# Mutating an antibody Fv against dynein regulation protein LC7

The site on dynein regulation protein LC7 from Chloroflexota poses a mixed chemical problem. Acidic side chains, which need polar partners when buried, lie among nonpolar groups that favor being covered, and much of this surface is loop. A binder has to accommodate both kinds of chemistry at once.

Target sequence: METVLQRLTDLDEIYNAILVGKDGLIVAGIQHSDDEEVVGAMAAAAFGSITSFTAQMNNDETRHVIVETKNGTVQMEEAGDLILVVVTRGTGNLGRVRLEMKKACRQLAQLVPSY

Starting antibody Fv: VH: DVQLQESGPSLVKPSQTLSLTCSVTGDSIKDGLWSWIRKFPGNRLEYMGFVLYRDYTVYNPSLKSRISITRDTSKNQYYLDLNSVTTEDTATYYCANLGRDYWGQGTLVTVSA VL: DIVLTQSPATLSVTPGNSVSLSCRASQSIFRRLHWYQQKSHESPRLLIKYADELESGIPSRFSGSGSGTDFTLSINSVETEDFGMYFCQQTLDSVKTFGGGTKLEIK

This is the structural model for those sequences.
Amino acid sequence: METVLQRLTDLDEIYNAILVGKDGLIVAGIQHSDDEEVVGAMAAAAFGSITSFTAQMNNDETRHVIVETKNGTVQMEEAGDLILVVVTRGTGNLGRVRLEMKKACRQLAQLVPSY
Amino acid sequence: DVQLQESGPSLVKPSQTLSLTCSVTGDSIKDGLWSWIRKFPGNRLEYMGFVLYRDYTVYNPSLKSRISITRDTSKNQYYLDLNSVTTEDTATYYCANLGRDYWGQGTLVTVSA
Amino acid sequence: DIVLTQSPATLSVTPGNSVSLSCRASQSIFRRLHWYQQKSHESPRLLIKYADELESGIPSRFSGSGSGTDFTLSINSVETEDFGMYFCQQTLDSVKTFGGGTKLEIK
């Protein structure tokens, strides 16, 4: 698990990569800090709310979430039974970040398959 | 060839703790979702919970704080502890990895005075 | 939170005939619905994953359909080895709940 997260954070754009349970508890992270725990819990809650919203509005499953802020992004994608959370510096190169997250989620889903 | 084997007592008294072991051979428990599932006498299945990487656990809310699922990767085993059992906990208990369709053969545990 | 309701509870069929088993979810689970078979004195076995993907080694007389809240398992030309319990299961939540089951028995 850490190897996949490490590969993500080797990208200059990616500040942090965290793997969280749907309950918001950290399963794995590159930087074991208090900030990771708070970000993880909040990201899992947000992902759950957005999934409920898109189900209600469009009857559709959330594939990927991008929250763009003034100075970067927070991106979330389901990885098997877990949620991959990536924090970027700046808003450039979002296509590459999303592609790398998709690759990472496929690898992580093989390690912790939901089905 | 992967094998899961449940072991533990077949009879437990009310208010005691039910403790079961799942021994896994042919694959490592370090990765994957390792679950406990039980089948009641009326053929109803209940998903109890799982343990995975770094001992992250998820439990069925209906079991609340009565359940504990742990693992020992050095023995390639994972465990179920169910506290304060009643006769309603009488069931066949399975260890399983659902994503890979691995199941133990099941062990009947009867809760009786 | 997610409740799966299977119907009928028991289905009696003569071998050679076809049947359909129903599973209804209390909320949309998209296509995250799986079907298991459990024969007497055996462990459950995965038949269908993601509503309609037949598991390797499962006979083609089994098929699945549906999405959202309503799902169906179909068995075309039931064989004697098909009798037993059938369960649906959802994996949208981490708590991977099962339906109440349908017993398929000989008529």

All structures and binding outcomes described here come from computation, not measurement. Numbering is sequential along each chain and follows no antibody convention. Each round mutates the working design, the best one so far, and its mutations are carried forward only where stated.

## 1. Heavy-chain L52V/Y53F

Predicted binding to the target drops with heavy-chain L52V/Y53F. In CDR-H2, L52 rests against target V112, and Y53 against target M1 and E2. The mutant cannot be placed reliably, so its contacts are unknown. Valine's shorter reach or the missing hydroxyl could be responsible, but the pair does not separate them.

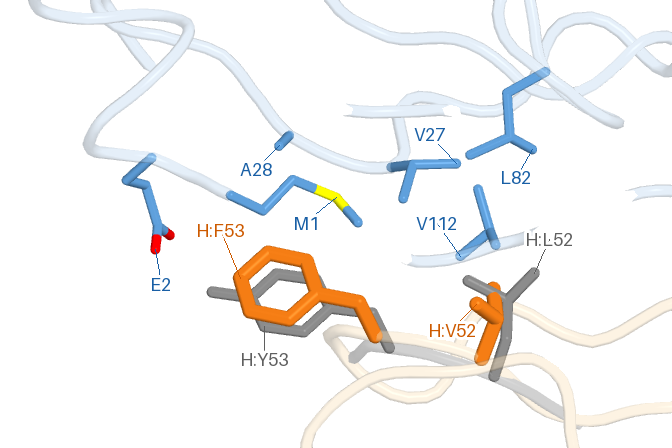
Heavy-chain L52V/Y53F near target M1, E2 and V112, with old side chains in gray, new ones in orange and target residues in blue. The close-ups each come from a single predicted structure, whose polar contacts are dashed; the discussion ignores those that don't recur across predictions.

## 2. Light-chain F30S

The light-chain F30S mutant should bind less avidly than the working design. The CDR-L1 phenylalanine covers target A55, D60 and E61, and no dependable bound structure emerges without it. Although two of these partners are acidic, a broad ring seems to suit them better than a small hydroxyl, perhaps because it covers their nonpolar carbons.

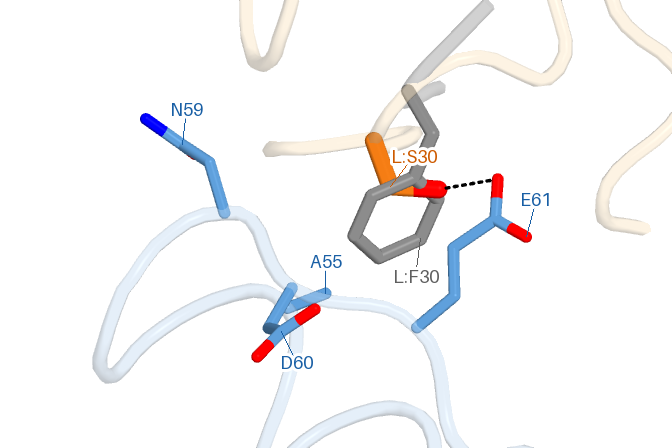
Light-chain F30S with target A55, N59, D60 and E61.

## 3. Heavy-chain R54A and light-chain S94G

In predicted binding, the heavy-chain R54A/light-chain S94G variant underperforms the working design. Heavy-chain R54 in CDR-H2 forms a salt bridge with target E2, while light-chain S94 in CDR-L3 hydrogen-bonds to target D81. Neither replacement has a side chain that can engage a carboxylate, a plausible reason for the decline, though the mutant's placement is uncertain.

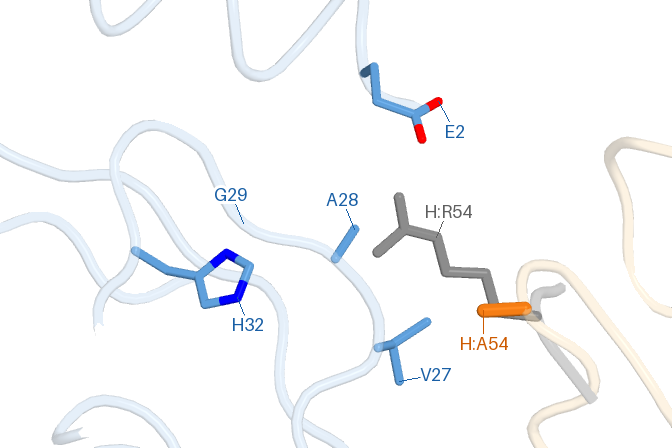
Heavy-chain R54A with target E2, V27 and A28.

## 4. Heavy-chain D31N/Y53N

Computed binding rises with heavy-chain D31N/Y53N, and both mutations enter the working design. In CDR-H1, N31 keeps the aspartate's contact with target L111, while N53 retains target M1 but gives up E2. Nearby, heavy-chain L33 gains target V112, and heavy-chain L52 gains target M1 and L82. Removing a negative charge may help against this acidic site, and losing the ring may let the leucines settle closer. Neither mutation can be credited alone.

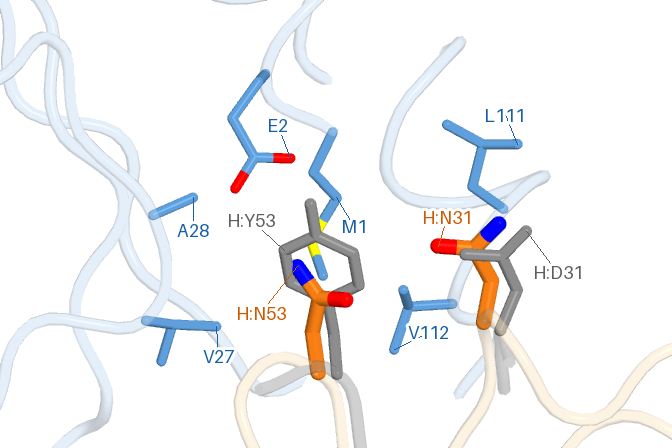
Heavy-chain D31N/Y53N with target M1, E2, L111 and V112.

## 5. Heavy-chain L98A/G99Y

The heavy-chain L98A/G99Y mutant should bind far less avidly than the working design. In CDR-H3, L98 lies against target Y115 and also makes a backbone hydrogen bond to it, while G99 only grazes target P113, S114 and Y115. The mutant's position is unresolved. Alanine may leave the target's ring exposed, and tyrosine may not fit where glycine sits.

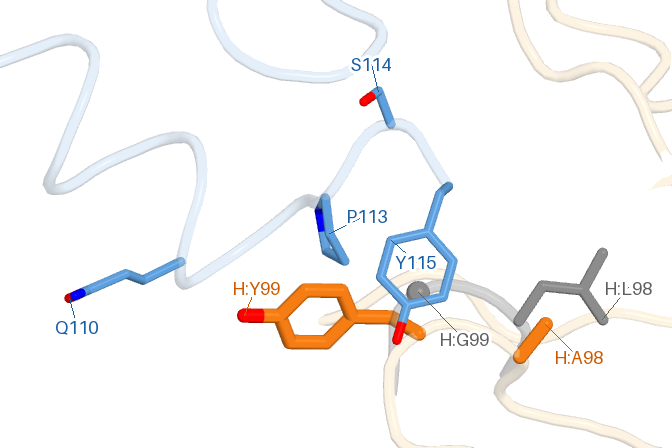
Heavy-chain L98A/G99Y with target P113, S114 and Y115.

## 6. Heavy-chain N31F and light-chain K96Y

The heavy-chain N31F/light-chain K96Y variant is predicted to underperform the working design by a wide margin. Heavy-chain N31 contacts target L111, and light-chain K96 in CDR-L3 forms a salt bridge with target D81. No reliable complex is obtained. Tyrosine cannot balance the aspartate's charge, which is a likely cost, but the added phenylalanine may contribute too.

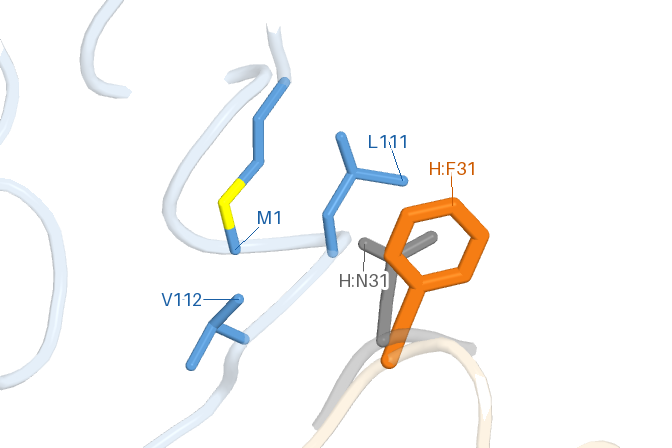
Heavy-chain N31F with target M1, L111 and V112.

## 7. Heavy-chain G32V

Modelled binding drops sharply with heavy-chain G32V. This CDR-H1 glycine shares a backbone-to-backbone hydrogen bond with target L111, and the mutant finds no convincing position on the target. Glycine allows close approach and backbone angles that branched valine resists, so crowding or loop strain is a reasonable inference.

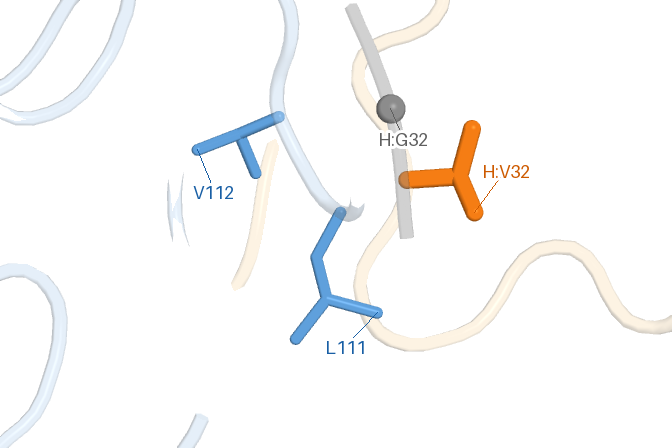
Heavy-chain G32V with target L111 and V112.

## 8. Heavy-chain L33Y

The heavy-chain L33Y mutant should bind far more avidly than the working design, and it takes over that role. The CDR-H1 leucine touches target D81 and V112. Tyrosine keeps both, extends to target P113 and S114, and hydrogen-bonds to the D81 backbone. A broad ring with a polar tip appears well matched to this partly nonpolar surface. The gain comes even though heavy-chain G32 loses its bond to target L111 and heavy-chain L52 leaves target V112.

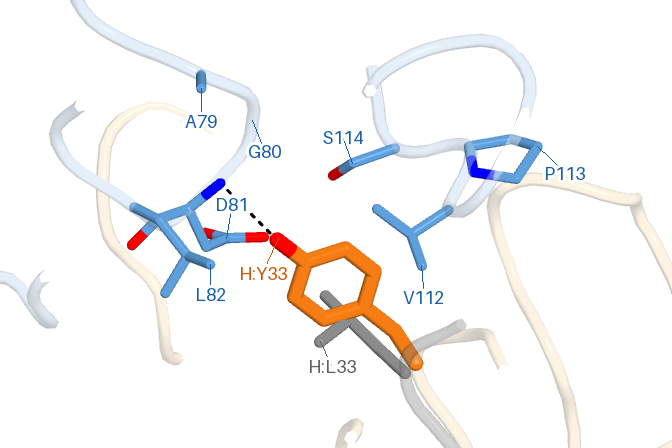
Heavy-chain L33Y with target D81, V112, P113 and S114.

## 9. Light-chain S94N

The light-chain S94N variant's predicted binding falls short of the working design's. Serine hydrogen-bonds to target D81, whereas asparagine only rests against it. The larger amide may fit this spot poorly, and it brings no new interaction in exchange for the bond.

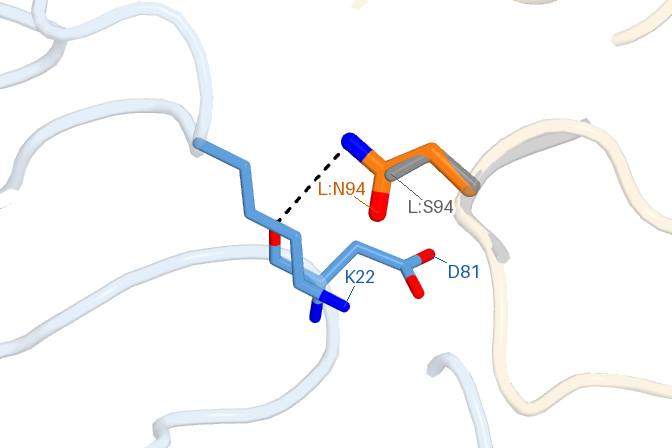
Light-chain S94N with target K22 and D81.

## 10. Heavy-chain G32N and light-chain T91L

Predicted binding drops with heavy-chain G32N/light-chain T91L. Heavy-chain G32 now only brushes target V112, and asparagine adds just faint contact with target L111 and P113. Light-chain L91 in CDR-L3 meets target Y115 as threonine does. Heavy-chain F50 gains target D81 and heavy-chain L52 and R54 gain target V27, but heavy-chain Y33 loses its bond to the D81 backbone. The extra bulk may shift the interface without tightening it.

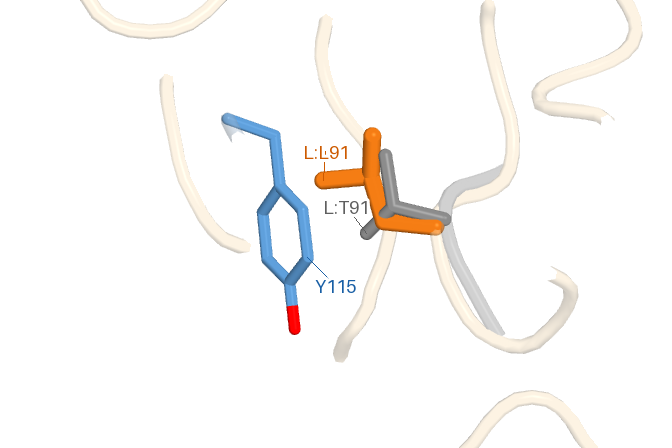
Light-chain T91L with target Y115.

## 11. Heavy-chain Y33N and light-chain S94Y

The heavy-chain Y33N/light-chain S94Y mutant should bind much less avidly than the working design. Heavy-chain N33 hydrogen-bonds to target D81 but loses the ring's coverage of target V112, P113 and S114. Light-chain Y94 reaches the backbones of target K22 and D81 with hydrogen bonds. Elsewhere, heavy-chain R54 loses its salt bridge to target E2, and heavy-chain R100 its bond to the target L111 backbone. The new bonds apparently do not make up for these losses.

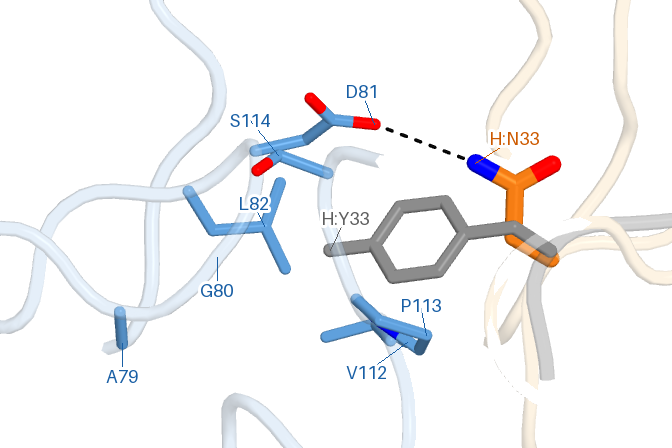
Heavy-chain Y33N with target D81, V112, P113 and S114.

## 12. Light-chain F30H/S94Y

In predicted binding, the light-chain F30H/S94Y variant trails the working design badly. F30 spans target A55, N59, D60 and E61, of which histidine keeps only N59. Y94 again bonds to the target K22 and D81 backbones, and light-chain R32 gains a salt bridge to D81, but heavy-chain Y33 loses its hold on that residue. Reduced coverage at light-chain 30 and competition around target D81 are both plausible causes.

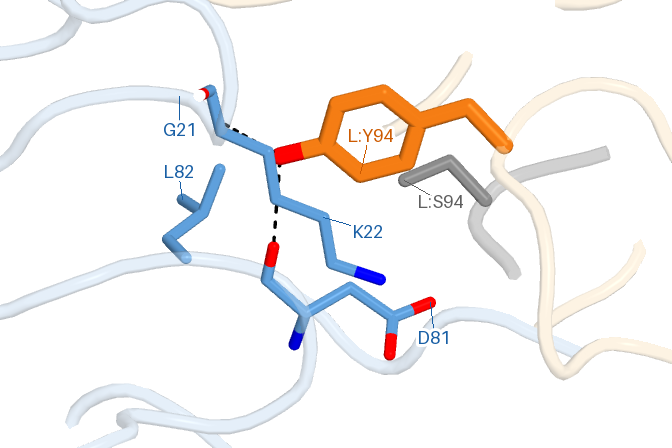
Light-chain S94Y with target K22 and D81.

## 13. Heavy-chain F50I/G99S

Computed binding drops steeply with heavy-chain F50I/G99S. F50 in CDR-H2 is only marginally in contact with target D81, as is G99 with target P113 through Y115, and the mutant cannot be positioned with confidence. Such light contacts do not explain the loss; either residue may instead support the shape of the binding loops.

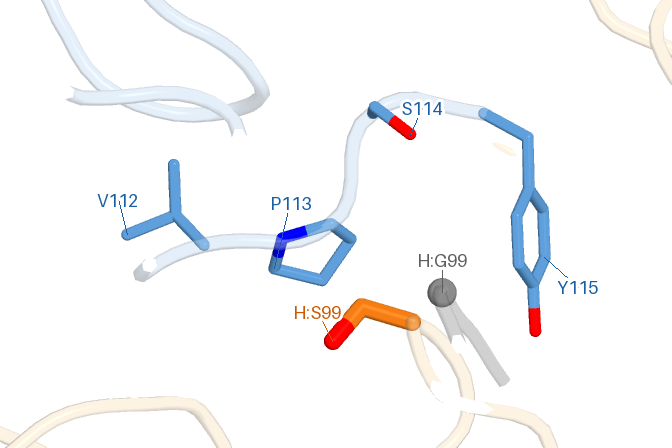
Heavy-chain G99S with target P113, S114 and Y115.

## 14. Heavy-chain G32A/L98A

The heavy-chain G32A/L98A mutant should bind far less avidly than the working design. A32 skims target L111 in place of V112, and A98 retains little of leucine's contact with target Y115. Heavy-chain R54 moves onto target V27 and A28 and loses its salt bridge to E2. Uncovering Y115 probably costs something, although round 7 suggests that replacing the glycine could also matter.

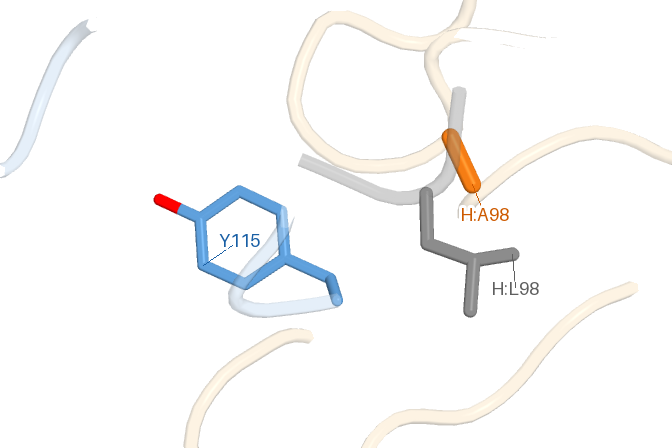
Heavy-chain L98A with target Y115.

## 15. Light-chain H34W

The light-chain H34W variant's modelled binding greatly underperforms the working design's. Both histidine and tryptophan lie against target Y115 from this CDR-L1 position, but with tryptophan, heavy-chain Y33 loses its bond to the target D81 backbone. The larger ring may crowd Y115 and nudge the target out of alignment.

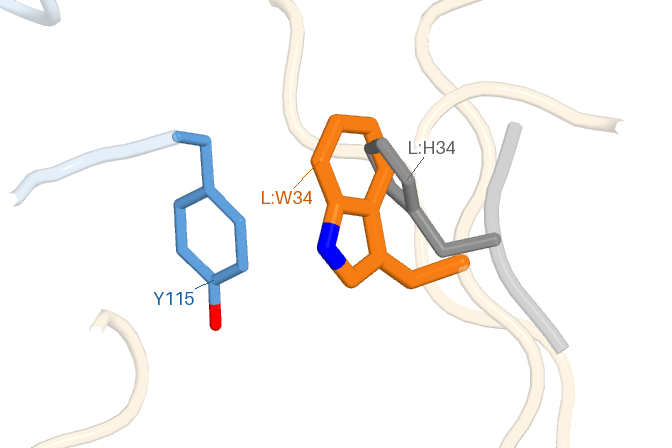
Light-chain H34W with target Y115.

## 16. Heavy-chain G32V/L98M

Predicted binding falls sharply with heavy-chain G32V/L98M. V32 makes only glancing contact with target L111, and flexible methionine largely lets go of target Y115. Heavy-chain Y33 trades its bond to the target D81 backbone for another to the same residue, while heavy-chain R54 and R100 lose their polar links to target E2 and L111. G32V is already unfavorable alone in round 7, so methionine's share is unclear.

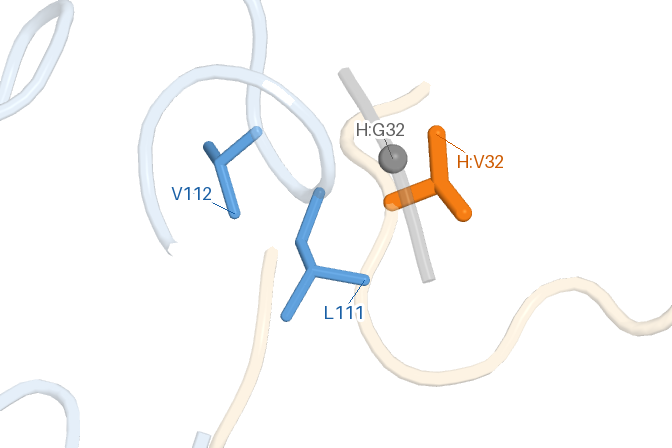
Heavy-chain G32V with target L111 and V112.

## 17. Light-chain K49L/S94T

The light-chain K49L/S94T mutant should bind more avidly than the working design, and both mutations are carried forward. K49, a framework residue, has no lasting contact with the target, whereas leucine reaches target Y115. T94 sits against target D81 without serine's hydrogen bond, so that bond is dispensable in this combination. Added nonpolar cover for Y115 is an attractive explanation, but compact threonine may also help, and neither is tested alone.

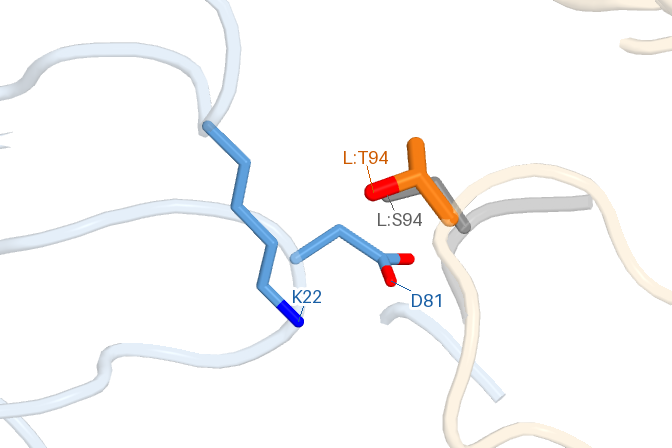
Light-chain S94T with target K22 and D81.

## 18. Heavy-chain N53H

The heavy-chain N53H variant's predicted binding parallels that of the working design, which is retained. Asparagine touches only target M1; histidine adds target E2 and V27 and hydrogen-bonds to E2. The extra contacts bring no clear gain, perhaps because the bond merely replaces one with water.

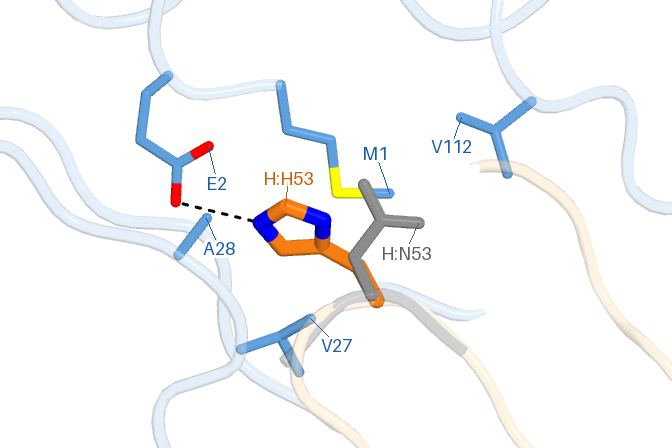
Heavy-chain N53H with target M1, E2 and V27.

## Final design and what the target favors

The best design overall is the one from round 17, carrying heavy-chain D31N/L33Y/Y53N and light-chain K49L/S94T. It is predicted to bind far better than the starting Fv, and its interface is modelled with confidence.

Final sequences: VH: DVQLQESGPSLVKPSQTLSLTCSVTGDSIKNGYWSWIRKFPGNRLEYMGFVLNRDYTVYNPSLKSRISITRDTSKNQYYLDLNSVTTEDTATYYCANLGRDYWGQGTLVTVSA VL: DIVLTQSPATLSVTPGNSVSLSCRASQSIFRRLHWYQQKSHESPRLLILYADELESGIPSRFSGSGSGTDFTLSINSVETEDFGMYFCQQTLDTVKTFGGGTKLEIK

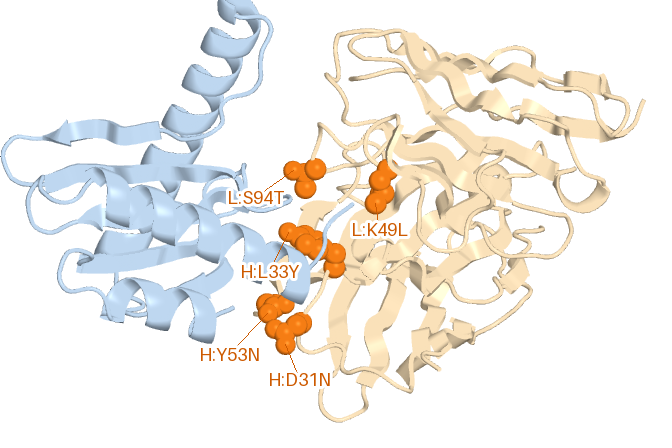
The whole final complex, with the target in pale blue, the binder in pale orange and side chains that differ from the start as orange spheres.

The predictions favor close, well-sized cover for the target's C-terminal residues. Tyrosine at heavy-chain 33 is the clearest single gain, spanning target D81, V112, P113 and S114. Its hydrogen bond to the D81 backbone is not evident in the final model, so ring coverage is its more consistent feature. Target Y115 is surrounded by light-chain H34, L49, Y50, T91 and K96, and heavy-chain R100 holds the target L111 backbone and P113.

The acidic residues are met by cations and aromatic rings. Light-chain K96 pairs with target D81, and light-chain R32 with target E61 and E78. Light-chain F30 covers target A55, D60 and E61, while heavy-chain Y56 bonds to target D23 and lies over G21, L25 and V27. Near target M1, the favored arrangement is leucine at heavy-chain 52 beside asparagine or histidine at 53. Light-chain 94 does best with a small serine or threonine.

The predictions argue against a side chain at heavy-chain 32, tryptophan at light-chain 34, serine at light-chain 30 and asparagine at light-chain 94. Replacing heavy-chain L98 or G99, removing the charge at heavy-chain 54 or light-chain 96, and placing tyrosine at light-chain 94 also look unfavorable, though only as parts of paired mutations. New contacts alone are a poor guide, especially when they come at the expense of existing ones around target D81 and Y115.